The target was pyridoxamine 5'-phosphate oxidase from Ferrimicrobium.

Target sequence: MENSEIIKAVSSSRHGLLATITRNGAVHTVLVNPFWEDSHNAIAVFSRRKSQKVTNLLARTAATLTLIDGSKYFAMIGDATVVDDPAVVTDCFAAFAGKYNRVPAQADDRVVIFVTVERTLGVPF

Starting antibody Fv, numbered sequentially along each chain: VH: EVQLVQSGAEVKKPGESLKISCKGSGYTSPYYVDGWVRQMPGKGLEWMGYIAPEISLIRYSEKFKVQVTISADKSISTAYLQWSSLKASDTAMYYCARIGFYRGPNLEPAVWGQGTLVTVSS VL: DIVMTQTPLSLSVTPGQPASISCRSSQSLDDLEGDTYLHWYLQKPGQSPQLLIYEASNRASGVPDRFSGSGSGTDFTLKISRVEAEDVGVYYCMQLMYNPFTFGQGTKVEIK

All structures and effects described here were computed by structure prediction, and binding was never measured.

## Variant 1: VH Y31L

VH Y31L replaced a CDR-H1 tyrosine that rested against target T90 and Q106. Predicted affinity increased, and the variant became the parent sequence. The leucine lay against target F93 and V103 instead, while VL E33 lost a backbone hydrogen bond to target R48. In this background, a compact nonpolar side chain probably settled more easily against those two hydrophobic residues.

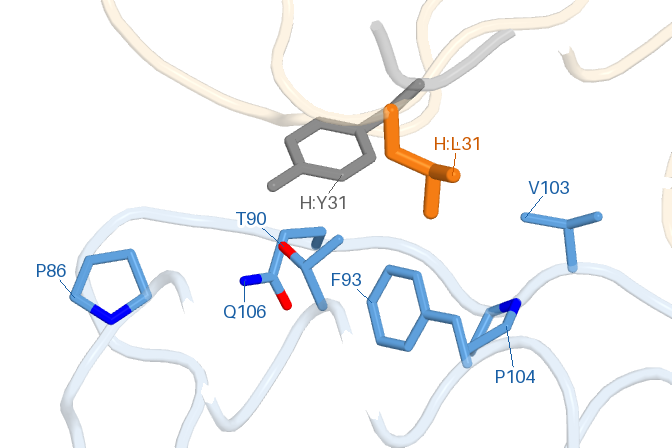
VH Y31L, with the old side chain in gray, the new one in orange, and target P86, T90, F93, V103, P104 and Q106 in blue. Each close-up shows one of several predicted models, with close polar atoms joined by dashes; the text counts only contacts that most of the models share.

## Variant 2: VH P30L and VL Y37G/M97Y

VH P30L was combined with VL Y37G/M97Y. VH P30 had only grazed target T90, and VL M97 lay against target R102. VL Y37 covered target P104 and A105 and hydrogen-bonded to R102 and the A105 backbone. The combination was predicted to weaken binding greatly and was dropped.

VH L30 reached target P86, but VL G37 made no lasting contact, VL Y97 only brushed target R102, and VL N99 lost its backbone hydrogen bonds to target N101. Removing the VL Y37 ring was a plausible cause, though it was not tested alone.

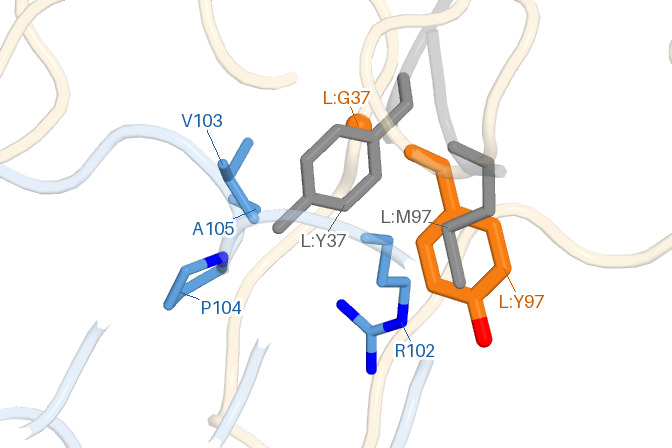
VL Y37G/M97Y beside target R102, V103, P104 and A105.

## Variant 3: VH L31F and VL D35N/N99S

VH L31F changed the leucine touching target F93 and V103. VL D35N/N99S changed an aspartate salt-bridged to target R48 and R110, and an asparagine that held target N101 through both backbone and side chain. Predicted affinity was far lower, so the parent sequence stayed. The Fv could not be placed reliably, leaving no contacts to interpret, but neutralizing a carboxylate beside two arginines may have been costly.

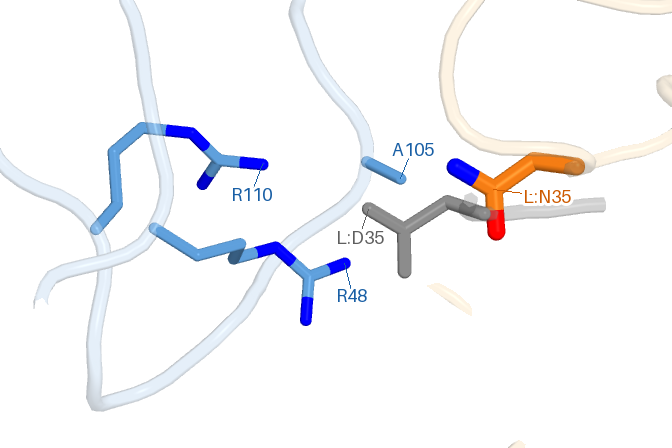
VL D35N with target R48, A105 and R110.

## Variant 4: VL M97F/Y98E/N99S

VL M97F/Y98E/N99S rewrote a stretch of CDR-L3, where the methionine and tyrosine leaned on target R102 and the asparagine hydrogen-bonded to target N101. The set was computed to be favorable, and all three replacements were carried forward.

VL F97 stayed against target R102, VL E98 formed a salt bridge with target R14, and VL S99 kept the main-chain pairing with target N101. VH R59 also gained a hydrogen bond to that asparagine, while VL E33 lost a salt bridge to target K53. The new charge pair and an aromatic face against arginine could both have helped, but their effects could not be separated.

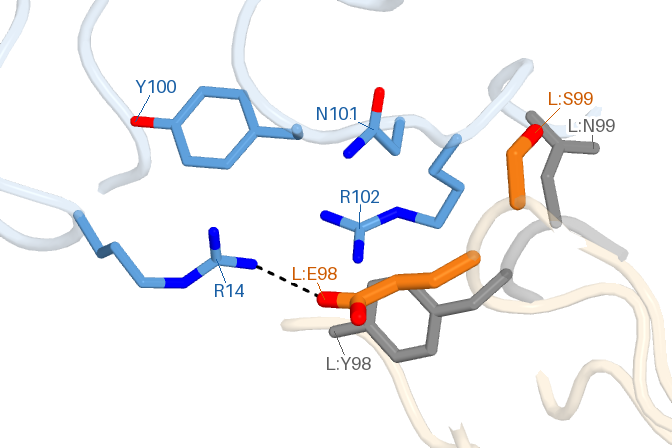
VL Y98E/N99S near target R14, Y100, N101 and R102.

## Variant 5: VH Y50R/R59S and VL E33S

VH Y50R/R59S altered a CDR-H2 tyrosine that skimmed target V103 and the arginine bonded to target N101. VL E33S shortened a CDR-L1 glutamate lying against target R48. Together they were predicted to diminish binding severely, and none was kept. No dependable binding geometry emerged. A positive charge near a valine and the loss of two long polar side chains were all possible liabilities.

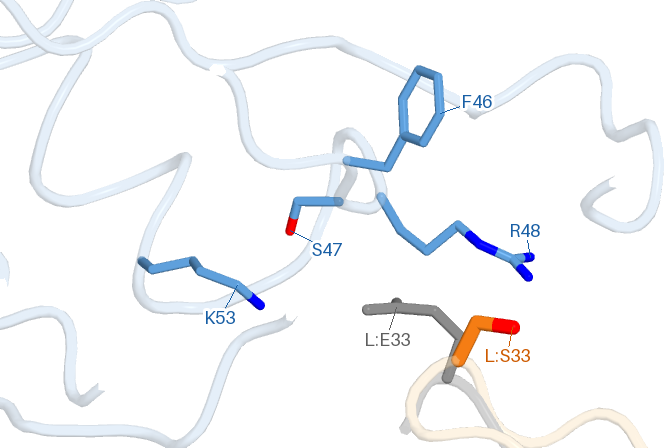
VL E33S, overlaid on the parent's pose, with target F46, S47, R48 and K53.

## Variant 6: VH L31W and VL E98Y

VH L31W enlarged the residue against target F93 and V103, and VL E98Y restored tyrosine where glutamate had paired with target R14. Predicted affinity decreased, and the pair was set aside. The tryptophan touched target T90 and F93 but not V103, and the tyrosine lay against target N101. Giving up the R14 salt bridge, the V103 contact or both probably outweighed a regained bridge between VL E33 and target K53.

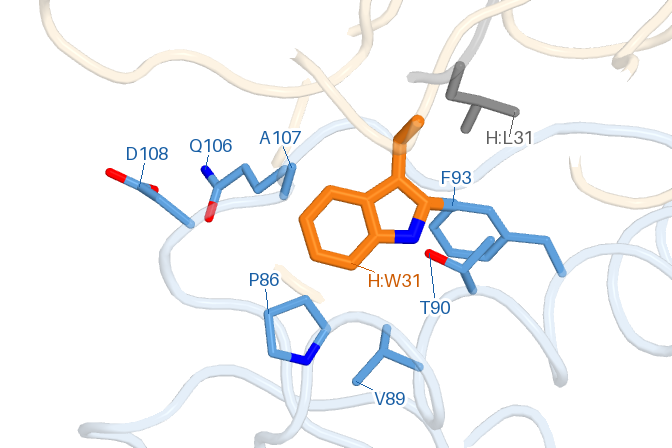
VH L31W among target P86, V89, T90, F93, Q106, A107 and D108.

## Variant 7: VH L31Y

VH L31Y, on its own, returned the leucine at target F93 and V103 to the starting tyrosine. Predicted affinity was essentially unchanged, and leucine remained in the parent sequence. The tyrosine went back to target T90. VL E98 lost its salt bridge to target R14, but VL E33 paired with target K53 and VH Y50 closed on target V103. These exchanges may have balanced, suggesting that leucine's earlier advantage depended on the surrounding sequence.

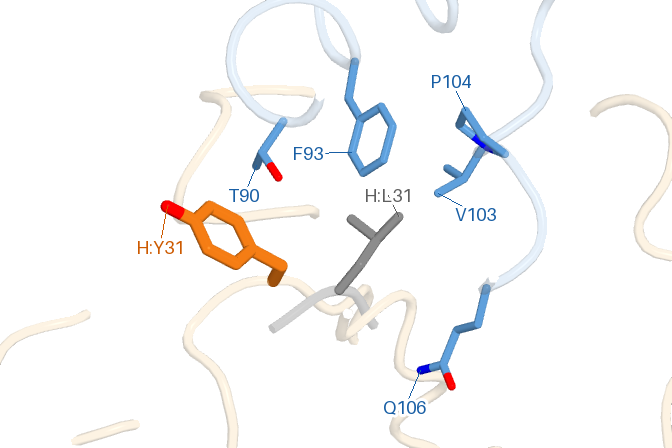
VH L31Y with target T90, F93, V103, P104 and Q106.

## Variant 8: VH F101Y/R103H

VH F101Y/R103H changed two CDR-H3 residues whose backbones hydrogen-bonded to that of target Q106. The phenylalanine also touched target V103 and A105, and the arginine sat near the like charge of target R48. The pair was computed to be about neutral and was not adopted. Neither new residue kept a persistent contact with the target. Relief of charge repulsion might have offset some of that loss, but the contacts did not explain the result.

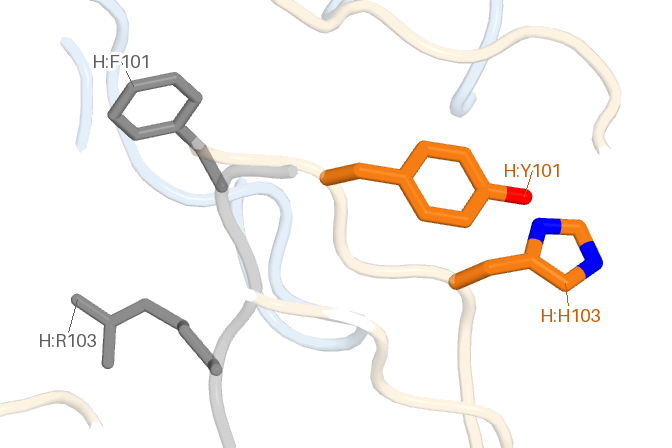
VH F101Y/R103H, with the parent overlaid on the variant's pose and no target residue near enough to draw.

## Variant 9: VH R103H and VL F97E

VH R103H again replaced the arginine at target Q106 and R48, now with VL F97E, which replaced the ring against target R102. This pairing was computed to be highly unfavorable and was discarded. The modelled complex was too uncertain to assign contacts. Since the histidine had been tolerated in variant 8, suspicion fell on the acid at VL 97, although the histidine's partner differed between the two variants.

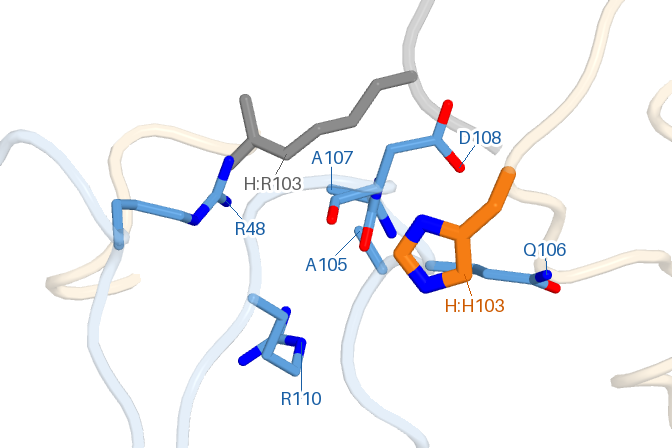
VH R103H, overlaid on the parent's pose, with target R48, A105, Q106, A107, D108 and R110.

## Variant 10: VH P53E/G100S

VH P53E/G100S replaced a CDR-H2 proline and a CDR-H3 glycine, neither of which consistently touched the target. The pair was predicted to boost binding, and both entered the parent sequence.

The new residues made no stable target contact either. VH Y50 settled against target V103, while VL D35 lost its contact with target A105, and VL Y37 lost its contact with target R102 and its hydrogen bond to A105. These shifts did not account for the gain. Proline and glycine strongly influence backbone geometry, so an indirect effect on loop shape was possible.

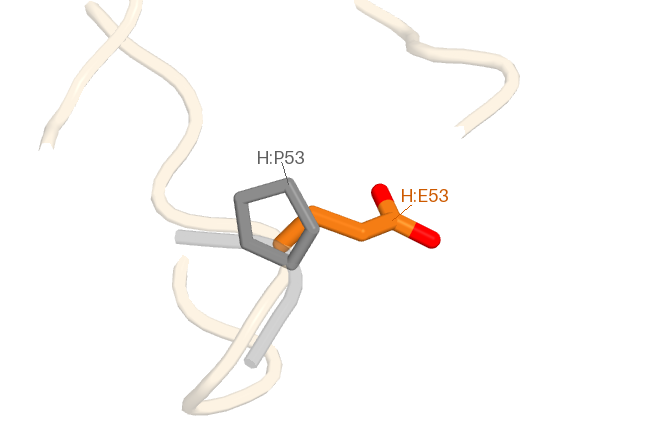
VH P53E, with no target residue close enough to show.

## Variant 11: VH F101L

VH F101L replaced the phenylalanine that lay on target V103 and paired with the Q106 backbone. Predicted affinity was lower, so phenylalanine was retained. Leucine preserved both interactions, but VH L31 and VH Y50 came away from target V103, and VH P30 from target Q106. New contacts, including VH I55 against target V103, apparently did not compensate. The larger ring probably helped organize the heavy-chain residues around that valine.

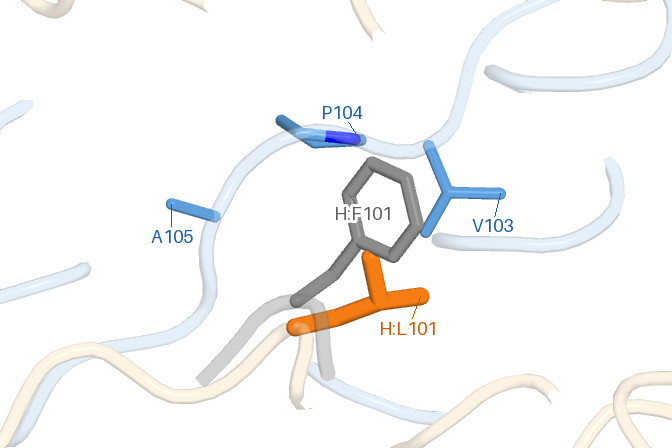
VH F101L next to target V103, P104 and A105.

## Variant 12: VH A52V/F101K and VL L96Y

VH A52V/F101K was joined by VL L96Y. Of the old residues, only VH F101 regularly engaged the target, at V103 and Q106. The variant was predicted to weaken binding and went no further.

VH K101 kept those contacts and added a hydrogen bond to the target V103 backbone. VH V52 just reached that valine, and VL Y96 made no sustained contact. Meanwhile VH L31 lost target V103, VH P30 lost target Q106, and VH Y102 lost its hydrogen bond to target D108. Removing the ring may again have loosened its neighbors, though the other replacements could have contributed.

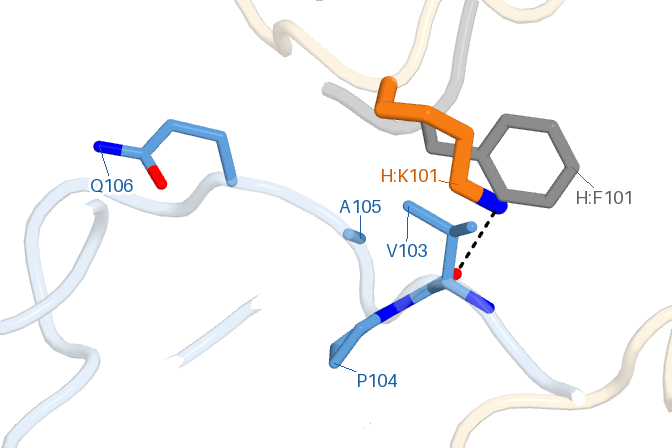
VH F101K with target V103, P104, A105 and Q106.

## Variant 13: VH P30T and VL S99L

VH P30T replaced a proline now resting on target Q106, and VL S99L a serine whose backbone hydrogen-bonded to target N101. Predicted affinity decreased, leaving the parent sequence in place. The leucine kept the main-chain pairing and lay against N101, but the threonine found no regular partner. VH L31 also lost target F93 and V103, and VH Y102 lost target D108. This pattern suggested a disturbed CDR-H1, without ruling out a cost at VL 99.

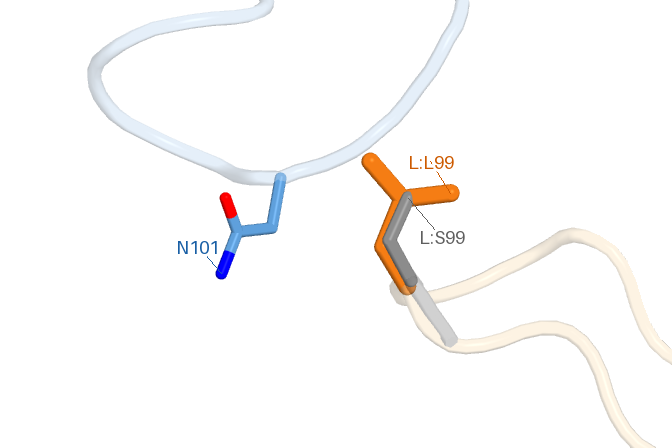
VL S99L beside target N101.

## Variant 14: VL E33V/F97D

VL E33V/F97D altered two light-chain loops. The glutamate had touched target S47, made a backbone hydrogen bond to R48 and formed a salt bridge with R110, while the phenylalanine lay against target R102. The replacements were predicted to diminish binding sharply and were rejected.

The valine kept only the S47 contact. VL D97 formed a salt bridge with target R102, and VL D35 gained one with target R110. Exposed charge pairs pay a price for shedding water, and these probably could not make up for the lost ring and glutamate.

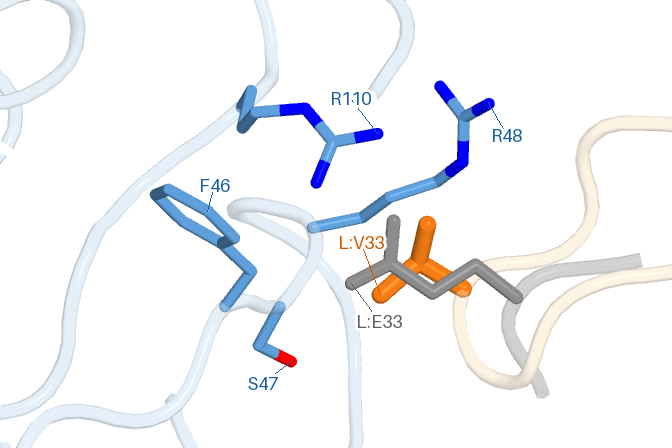
VL E33V with target F46, S47, R48 and R110.

## Variant 15: VH R59N and VL E33S

VH R59N shortened the arginine bonded to target N101, and VL E33S the glutamate at target S47, R48 and R110. The change was computed to be unfavorable and was not kept. Neither new residue held on to the target, and VH I55 lost its contact with target A94. Both side chains were probably too short to reach the old partners, though the share due to each was unknown.

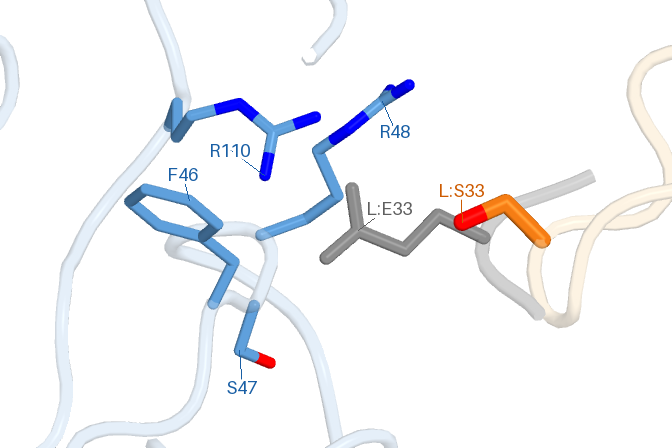
VL E33S near target F46, S47, R48 and R110.

## The final design

Variant 10 was the best overall, carrying VH Y31L/P53E/G100S and VL M97F/Y98E/N99S. Its predicted affinity was far higher than that of the starting Fv, and its interface was modelled with confidence.

Final sequence: VH: EVQLVQSGAEVKKPGESLKISCKGSGYTSPLYVDGWVRQMPGKGLEWMGYIAEEISLIRYSEKFKVQVTISADKSISTAYLQWSSLKASDTAMYYCARISFYRGPNLEPAVWGQGTLVTVSS VL: DIVMTQTPLSLSVTPGQPASISCRSSQSLDDLEGDTYLHWYLQKPGQSPQLLIYEASNRASGVPDRFSGSGSGTDFTLKISRVEAEDVGVYYCMQLFESPFTFGQGTKVEIK

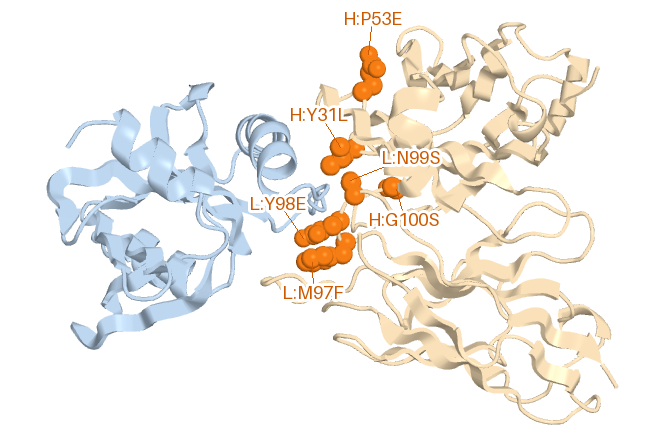
The whole final complex, with the target in pale blue, the binder in pale orange and side chains that differ from the start as orange spheres.

## What this target wants

The predictions favored a binder that gripped the target loop from N101 to D108. Main-chain hydrogen bonds ran from VL S99 to target N101, and from VH F101 and VH R103 to target Q106. Long polar side chains added bonds from VH R59 to target N101 and from VH Y102 to target D108.

Around target V103, the predictions favored a hydrophobic cluster of VH L31, Y50 and F101, extended to the target's F93 and A94 by VH L31 and I55. An aromatic ring was preferred at VH 101, where leucine alone lowered predicted affinity. Leucine suited VH 31, although tyrosine matched it once CDR-L3 had changed.

On the light chain, the favored arrangement placed acids against target arginines: VL E33 at R110, VL D35 at R48 and VL E98 at R14. Nonpolar VL L32 lay against the target's L31, V32 and N33. Target R102 appeared better served by phenylalanine at VL 97 than by an opposite charge, since both variants with an acid there had far lower predicted affinity.

The predictions also argued against shortening VL E33 or VH R59, neutralizing VL D35, reducing VL Y37 to glycine and replacing VH P30, though each of these was tested only alongside other replacements. They favored keeping VH E53 and S100 together, even though neither made lasting contact with the target.